Target, a blue (type 1) copper domain-containing protein: MKKIILLTVLLFLSCSSDSSDDGYGQYDNGDSYNNSSDSGYPVSVSPNGMSDYMLSGKDRNGNISGNDPQIEFKVGDKISFTVSSSGHPFYLKTKASVGTADIIMGISNNGTSSGKISWTPTQAGTFYYQCSLHADMSGMIVITD

Starting antibody Fv, with heavy (HC) and light (LC) chains each numbered sequentially: VH: QVQLVQSGAEVKKPGSSVKVSCKASGGFFFTSAISWVRQAPGQGLEWMGWIYPVFGKTNYAQKFQGRVIITADESSNTAYMELNSLKSEDTAVYYCAKRYKGQSPDPGAPSSNGLDIWGQGTMVTVSS VL: DIVLTQTPLSLPVSLGDQASISCRSSQSLLDSEGITYLHWYLQKPGQSPKLLIYKVSNRASGVPDRFSGSGSGTDFTLKISRVEAEDLGVYFCSQGSVETPWTFGAGTKLELK

Folding the sequences together gives this model.
């Protein structure tokens, strides 16, 4: 079943605490003049108690924000998770379940509570981010060809 | 916006079974529990159990253990609640419900953790 | 199972009144991370329940400021500062997490005198 996705272009990254905010909601990642955050798909991860991961960043549908959002990418996309979730190990998994079974193999630092996870998916499918300790801290990752 | 749409009303005889469906539309959100809650006429809400569809785990209220079976079919975005050995006391409206998880324009907003998405309810009448 | 006891079961009011509804839990609802999963719902006749207050004191989206929740441990309160006609119905408190069975209070019917 084909979904007609109306592309809503979100044109901003906003950080109100900085004195200079030159953020663009840009689709272009090749601009060498503003090369501070223009490569791949950055995703920030923080906890909301034992209930959710709060994500912000970018996927193929534009800006992501919210609690345990579904996030979407294509095979070959370079995804960078910056994890700040002390007490809540952040796993990239093939199934949504507590524990450390079904982790996606070959991903360095998978399951960190603090640090960066870089992932370039090689297979289309449905994957998950999941806390090893709390079932409800989980969301879907959809990878398409 | 996620919507939960339930199957239509049913009239059943004592001793029979009923299976109520709950289809999610407008999105695909199976990384949180889907609960079943019933309400007899003029009575309060009674939690029956839940399923986490993506890992297939169920939890049933003690009162319904052995009579209730909650399942999900991820390919059709549908959860099911089957109640066996029906009695007149099982006459009720049956709801499916879940909490919202997903995209938010305010990334700092806390999660509700409450049941903020409800189906329309399915009246099941058990009469002789 | 955790029992939630609501009082009163019926609360007659006039429009513009303040209203206060109590929910008492058979055991503390404070978890090890300092979070209390105590919620309030409003159900109007012929409708599904609607989430009103979550985690003791947070208003759900679109819920007016006249609703407030408070409490801790075993004792919780929902207050309506000025009752309007749209507030009439049955109020339920609930508790639950991924690790415990969910339970509801018996309900408090807010109705006109």
């Amino acid at each position: 079943m084909k979904k007609i996705i109306l592309l809503t272009v979100l044109l901003f990254l906003s950080c109100s605490s900085d004195s200079s905010d030159d953020g663009y909601g840009q689709y272009d990642n090749g601009d060498s003049y503003n090369n501070s955050s223009d490569s791949g798909y950055p995703v920030s991860v923080s906890p909301n108690g034992m209930s959710d991961y709060m994500l912000s960043g970018k996927d193929r549908n534009g800006n992501i924000s919210g609690n345990d959002p579904q996030i979407e990418f294509k095979v070959g996309d370079k995804i960078s998770f910056t994890v700040s979730s002390s007490g809540h190990p952040f796993y990239l998994k093939t199934k949504a379940s507590v524990g450390t079974a079904d982790i996606i193999m070959g991903i360095s630092n998978n399951g960190t509570s603090s640090g960066k996870i870089s992932w370039t998916p090689t297979q289309a499918g449905t994957f998950y981010y999941q806390c090893s300790l709390h079932a409800d801290m989980s969301g879907m990752i959809v990878i398409t060809d | 916006q996620v919507q939960l749409v339930q199957s239509g009303a049913e009239v059943k005889k004592p001793g029979s079974s009923v299976k109520v469906s709950c289809k999610a539309s407008g999105g695909f959100f199976f990384t949180s529990a889907i609960s079943w809650v019933r309400q007899a006429p003029g009575q309060g809400l009674e939690w029956m159990g839940w399923i986490y569809p993506v890992f297939g785990k169920t939890n049933y209220a003690q009162k319904f253990q052995g009579r209730v079976i909650i399942t999900a079919d991820e390919s059709s975005n549908t959860a099911y609640m089957e109640l066996n050995s029906l009695k007149s006391e099982d006459t009720a409206v049956y709801y499916c419900a879940k909490r919202y998880k997903g995209q938010s324009p305010d990334p700092g907003a806390p999660s509700s953790n409450g049941l903020d998405i409800w189906g329309q309810g399915t009246m099941v009448t058990v009469s002789s | 199972d955790i029992v939630l006891t609501q009082t009163p079961l019926s609360l007659p009011v006039s429009l513009g009144d303040q209203a206060s509804i109590s929910c008492r839990s058979s055991q503390s609802l404070l978890d090890s991370e300092g979070i209390t999963y105590l919620h309030w719902y409003l159900q109007k006749p012929g409708q599904s329940p609607k989430l009103l207050i979550y985690k003791v004191s947070n208003r759900a989206s679109g819920v007016p400021d006249r609703f407030s929740g408070s409490g801790s441990g075993t004792d919780f309160t929902l207050k309506i500062s000025r009752v309007e006609a749209e507030d009439l119905g049955v109020y339920f408190c609930s508790q639950g997490s991924v690790e415990t069975p969910w339970t509801f209070g018996a309900g408090t019917k807010l109705e006109l005198k």

Binding was never measured here; every structure and outcome is a computed prediction.

## Variant 1

Is HC F28M + HC A109T + LC E33V predicted to make a better or a worse binder?

Prediction: A worse binder, so the starting design remains the template, the best design so far. There, HC F28 rests against target M140, the HC A109 backbone hydrogen-bonds to target N67, and LC E33 lies against target M50. The variant cannot be placed reliably, leaving the cause unclear.

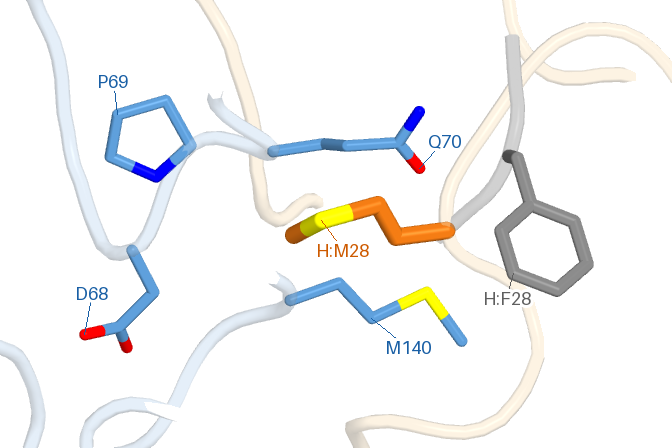
HC F28M near target P69, Q70 and M140, with the old side chain gray, the new one orange and target residues blue. The close-ups each come from a single predicted structure, whose polar contacts are dashed; the text counts only contacts that most of the models share.

## Variant 2

Does HC V54I + HC R99D + LC E33D improve predicted binding?

Prediction: No, it becomes far worse. In the template, HC R99 forms salt bridges with target D52, D68 and D136. Aspartate would probably repel this acidic cluster, although the variant's pose is uncertain and the other edits may contribute.

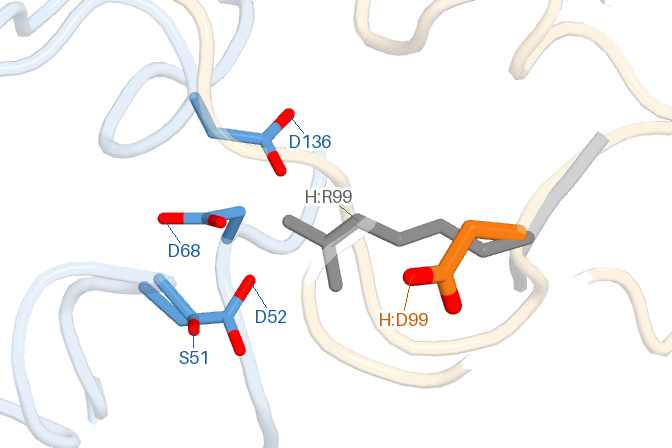
HC R99D with target D52, D68 and D136, overlaid on the template's pose.

## Variant 3

Is HC R99N + HC N113Q + LC K55Q expected to gain affinity?

Prediction: No, it loses a great deal. No dependable pose emerges, but a short, neutral asparagine cannot replace the salt bridges of HC R99. Lengthening HC N113 may also disturb its hydrogen bond to target S51, while LC K55 only grazes target N48 to begin with.

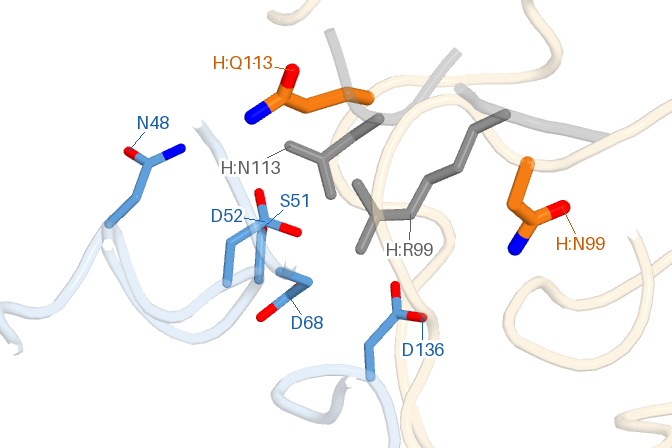
HC R99N + HC N113Q with target S51, D52, D68 and D136, overlaid on the template's pose.

## Variant 4

Is modelled binding preserved with HC T31D + HC Y52V + HC S111I?

Prediction: No, it is greatly reduced. The edits remove the hydroxyls of HC Y52 and HC S111, which hydrogen-bond to target D136 and D52 respectively, and put a charge where HC T31 meets target Y128. Without a trustworthy pose, any of these could be responsible.

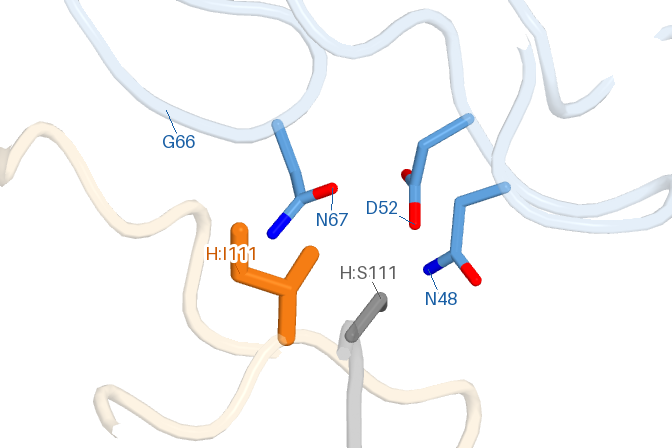
HC S111I with target D52 and N67, overlaid on the template's pose.

## Variant 5

Should we expect a better or a worse binder from HC R99L + HC G102N?

Prediction: A far worse binder, with no clear placement. Leucine offers the target's aspartates no positive charge. HC G102 pairs backbone to backbone with target N67, and adding a side chain may hinder that close approach.

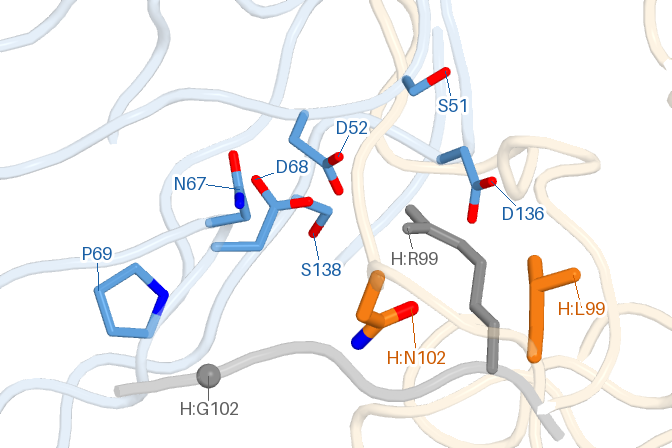
HC R99L + HC G102N with target D52, N67, D68 and D136, overlaid on the template's pose.

## Variant 6

Does HC T31I + HC S32I + HC Y52F make a better predicted binder?

Prediction: No, a far worse one. Every edit removes a hydroxyl, including the one linking HC Y52 to target D136, which HC S32 also brushes. A greasier surface plausibly suits this aspartate poorly, though the geometry is unresolved.

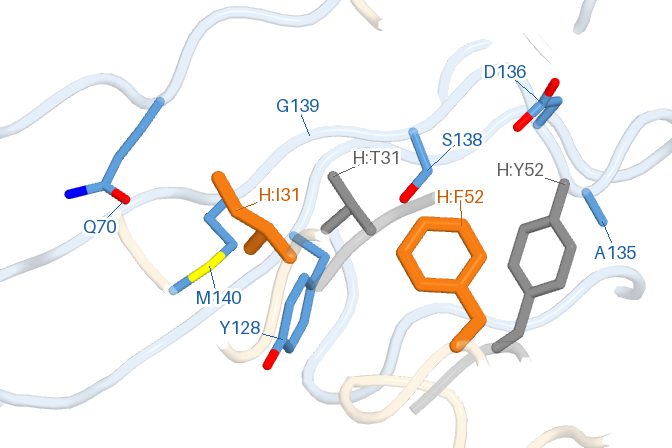
HC T31I + HC Y52F with target Y128, D136 and G139, overlaid on the template's pose.

## Variant 7

Does HC Y52R + HC S111E + LC D31L bring a gain in computed affinity?

Prediction: No, it is about unchanged, and the template stays. HC R52 replaces the hydrogen bond to target D136 with a salt bridge. HC E111 leaves target D52 and hydrogen-bonds to N48 and S51 instead. LC L31 loosens the contact with target M50, while LC E99 gains a hydrogen bond to the target A135 backbone. Gains and losses may cancel.

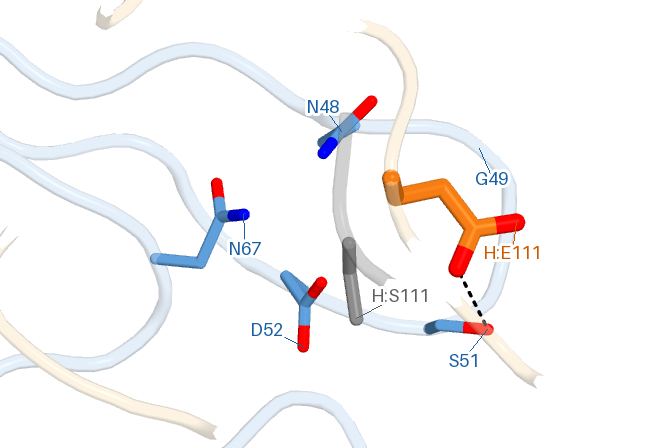
HC S111E with target N48, S51 and D52.

## Variant 8

Is predicted binding preserved with HC T31N + HC F55H + LC K55H?

Prediction: Preserved and improved, making this the template. HC H55 still sits against target A96 and A135 and now hydrogen-bonds to their backbones, which phenylalanine's ring cannot do. HC N31 gives up the packing on target Y128 and G139, and LC H55 has no stable partner.

The pose shifts: LC E33 gains a hydrogen bond to target H88, while HC P107 loses its packing on target S65 and LC Y37 its bond to target S51. The new hydrogen bonds may outweigh the losses, but no edit can be credited alone.

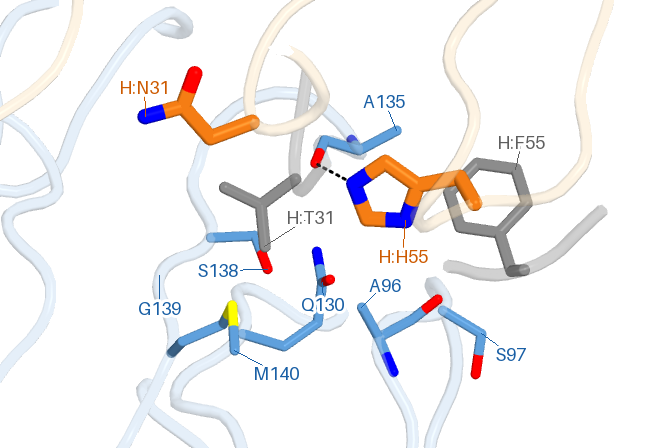
HC T31N + HC F55H with target A96, S97, A135 and G139.

## Variant 9

Is the modelled binder better or worse after HC F30Q + HC N31T + LC S97N?

Prediction: Better, and all the edits carry forward. HC Q30 settles against target M140, where phenylalanine made no lasting contact. The restored HC T31 fits against target Y128, S138 and G139 and hydrogen-bonds to the S138 backbone. LC N97 skims target M50, and HC V54 picks up target Y128, though HC H55 loses target A135. A closer fit along these target strands may explain the gain.

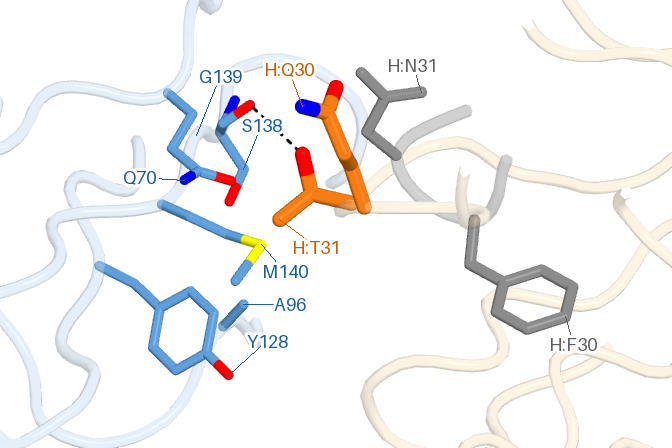
HC F30Q + HC N31T with target Y128, S138, G139 and M140.

## Variant 10

Is HC S104H + LC E33D + LC V98A expected to make a better binder?

Prediction: No, a far worse one. HC H104 loses the backbone pairing with target S65, and the shorter LC D33 no longer bonds to target H88. LC A98 still touches target D136 and LC N97 gains packing on target M50, so the missing hydrogen bonds are the likelier cause.

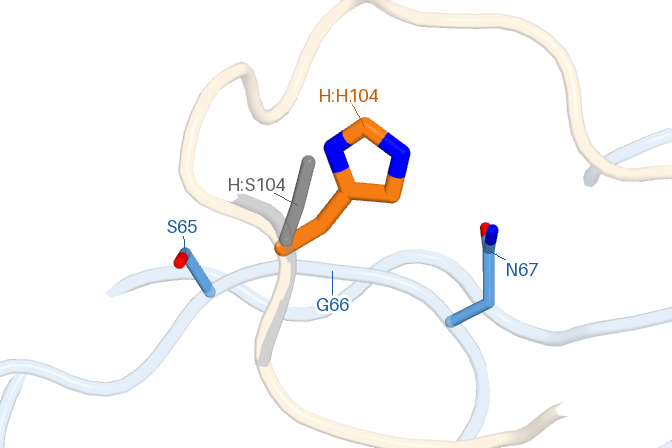
HC S104H with target S65, G66 and N67.

## Variant 11

Does HC R99S + HC G102K + LC Y37P raise predicted affinity?

Prediction: No, it falls sharply, and no reliable pose is found. Serine removes the charge facing the target's aspartates, and lysine at HC 102 apparently cannot stand in. Proline may also distort the LC loop beside target M50 and S51.

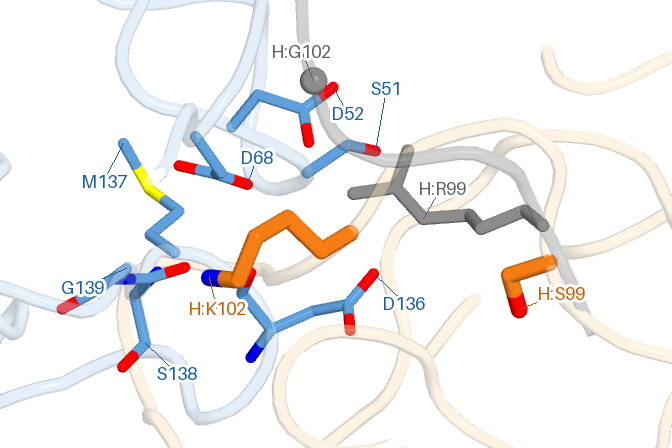
HC R99S + HC G102K with target D52, D68 and D136, overlaid on the template's pose.

## Variant 12

Is computed binding maintained with HC K101R + HC S111E + HC S112K?

Prediction: No, it is much reduced, with an uncertain pose. HC K101 bridges to target D68 and D136 and bonds to the target backbone at D136 and S138, a niche that bulkier arginine may not fit. HC S111E puts an acid near target D52, though variant 7 tolerates it in other company. HC S112 has no regular contact to lose.

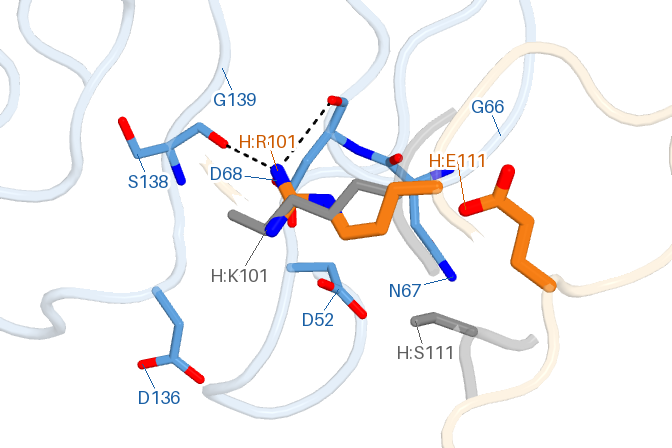
HC K101R + HC S111E with target D52, D68, D136 and S138.

## Variant 13

Does HC R99K + LC H55K turn the template into a better or a worse predicted binder?

Prediction: A better binder, which becomes the template. HC K99 keeps the salt bridges to target D52 and D136 and the bond to the S51 backbone, dropping target D68 but packing against D136. HC K101 loses its own bridge to target D136. The restored LC K55 hydrogen-bonds to target N48, and LC Y37 regains its bond to target S51. Retaining the charge while engaging the LC more fully may be what helps; the edits are not tested separately.

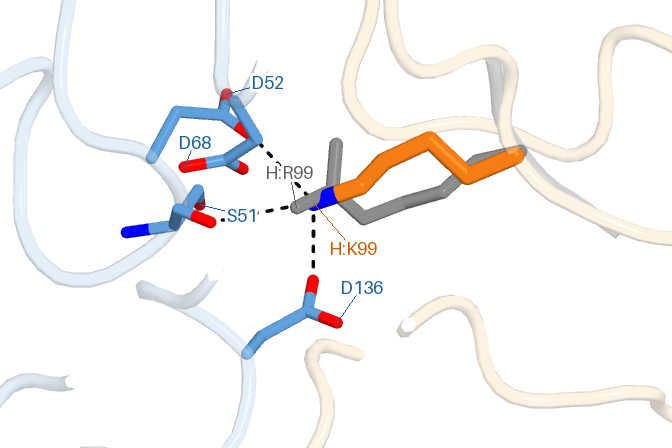
HC R99K with target S51, D52, D68 and D136, the previous binder overlaid on the new pose.

## Variant 14

Does HC K99S + HC G102K + LC Y37N make a better binder in the model?

Prediction: No, a far worse one, lacking a credible pose. As in variant 11, HC 99 loses its charge and HC 102 its glycine, so these shared edits are plausible causes. The LC Y37 ring, which lies against target M50 and bonds to S51, is also removed.

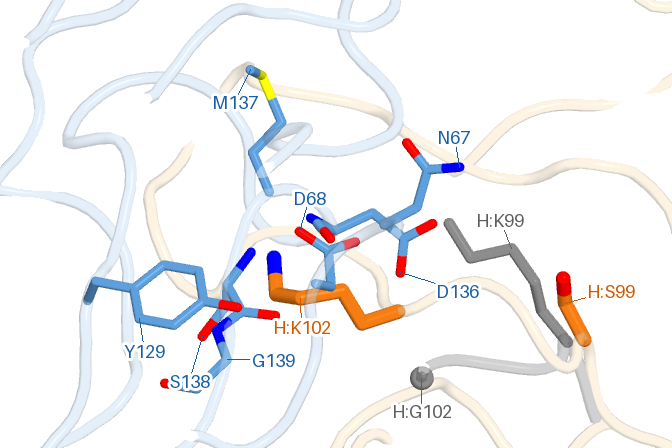
HC K99S + HC G102K with target N67, D68 and D136, overlaid on the template's pose.

## Variant 15

Is a gain in affinity expected from HC Q30F + HC K99R + HC Q103F?

Prediction: No, a large loss. Neither phenylalanine finds a steady partner, so the HC Q30 contact with target M140 and the HC Q103 bond to the target S65 backbone disappear. The pose moves, and HC T31 loses target S138 and G139. Arginine keeps the salt bridges at HC 99 and serves in earlier templates, which points more toward the lost glutamines.

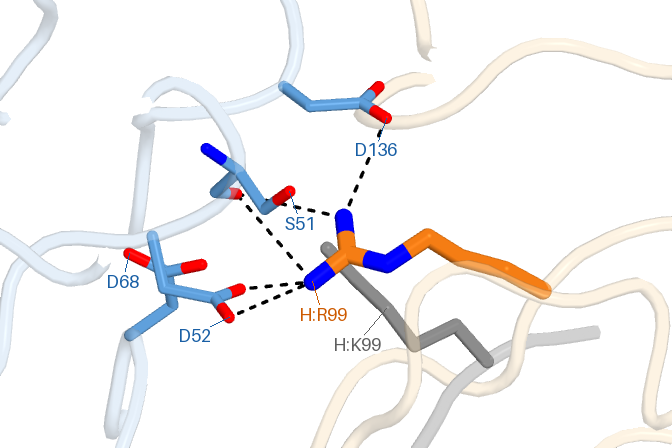
HC K99R with target S51, D52, D68 and D136.

## Variant 16

Does predicted binding hold up with HC T31F + LC Y37A + LC V98K?

Prediction: No, it drops steeply. HC F31 still meets target Y128 but lacks threonine's bond to the S138 backbone. LC A37 loses target M50 and S51, and LC K98 only grazes target D136 despite its opposite charge. The shifted pose adds a salt bridge from HC K101 to target D52, apparently too little to compensate.

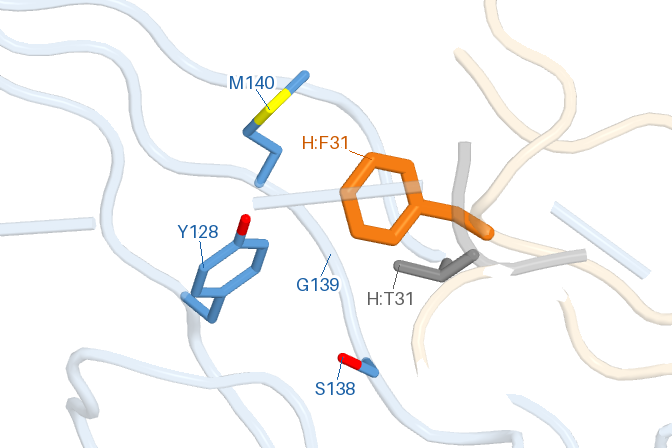
HC T31F with target Y128, S138, G139 and M140, the template overlaid on the new pose.

## Variant 17

Is LC D31N + LC E33R + LC V98H predicted to give a better or a worse binder?

Prediction: A far worse binder. LC R33 trades the hydrogen bond to target H88 for packing on M50, LC H98 only brushes target D136, and LC N31 makes no stable contact. As the pose shifts, HC Q30 leaves target M140, and the bonds from HC H55 to target A96 and LC K55 to target N48 break. These LC edits thus seem to unsettle both chains.

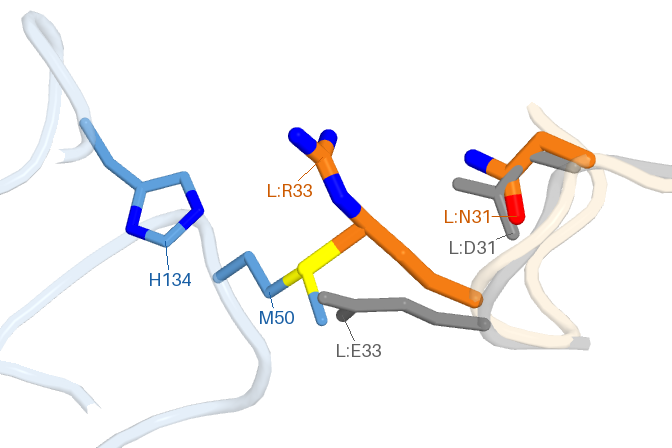
LC D31N + LC E33R with target M50 and H134, the template overlaid on the new pose.

## What the predictions favor

The best design is variant 13, predicted to bind far better than the start: VH: QVQLVQSGAEVKKPGSSVKVSCKASGGFFQTSAISWVRQAPGQGLEWMGWIYPVHGKTNYAQKFQGRVIITADESSNTAYMELNSLKSEDTAVYYCAKKYKGQSPDPGAPSSNGLDIWGQGTMVTVSS VL: DIVLTQTPLSLPVSLGDQASISCRSSQSLLDSEGITYLHWYLQKPGQSPKLLIYKVSNRASGVPDRFSGSGSGTDFTLKISRVEAEDLGVYFCSQGNVETPWTFGAGTKLELK

Its net edits are HC F30Q + HC F55H + HC R99K + LC S97N.

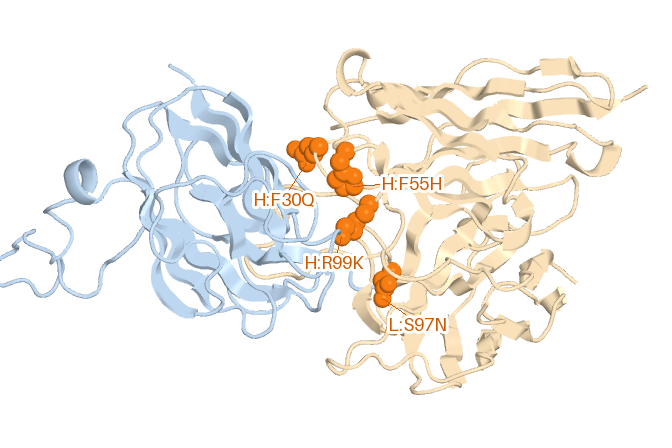
The final complex, with the target pale blue, the binder pale orange and side chains that differ from the start as orange spheres.

Because edits always come in groups, preferences at single positions are inferences. The predictions most consistently favor positive charge facing target D52, D68 and D136, ideally lysines at HC 99 and HC 101, supported by hydrogen-bonding side chains at HC 52 and HC 111. They also favor glycine, glutamine and serine at HC 102 to 104, bonding to the target backbone at S65 and N67.

Around this core, they favor side chains that combine polarity with close fit: HC Q30 and HC T31 along target S138 to M140, HC H55 at target A96, and LC Y37 and LC N97 at target M50. The long LC E33 and LC K55 reach target H88 and N48, while compact valines at HC 54 and LC 98 supply packing.

They disfavor designs that neutralize or reverse the charge at HC 99, add bulk at HC 102 to 104, swap hydrogen-bonding residues for hydrophobic ones, remove the LC Y37 ring or replace LC E33.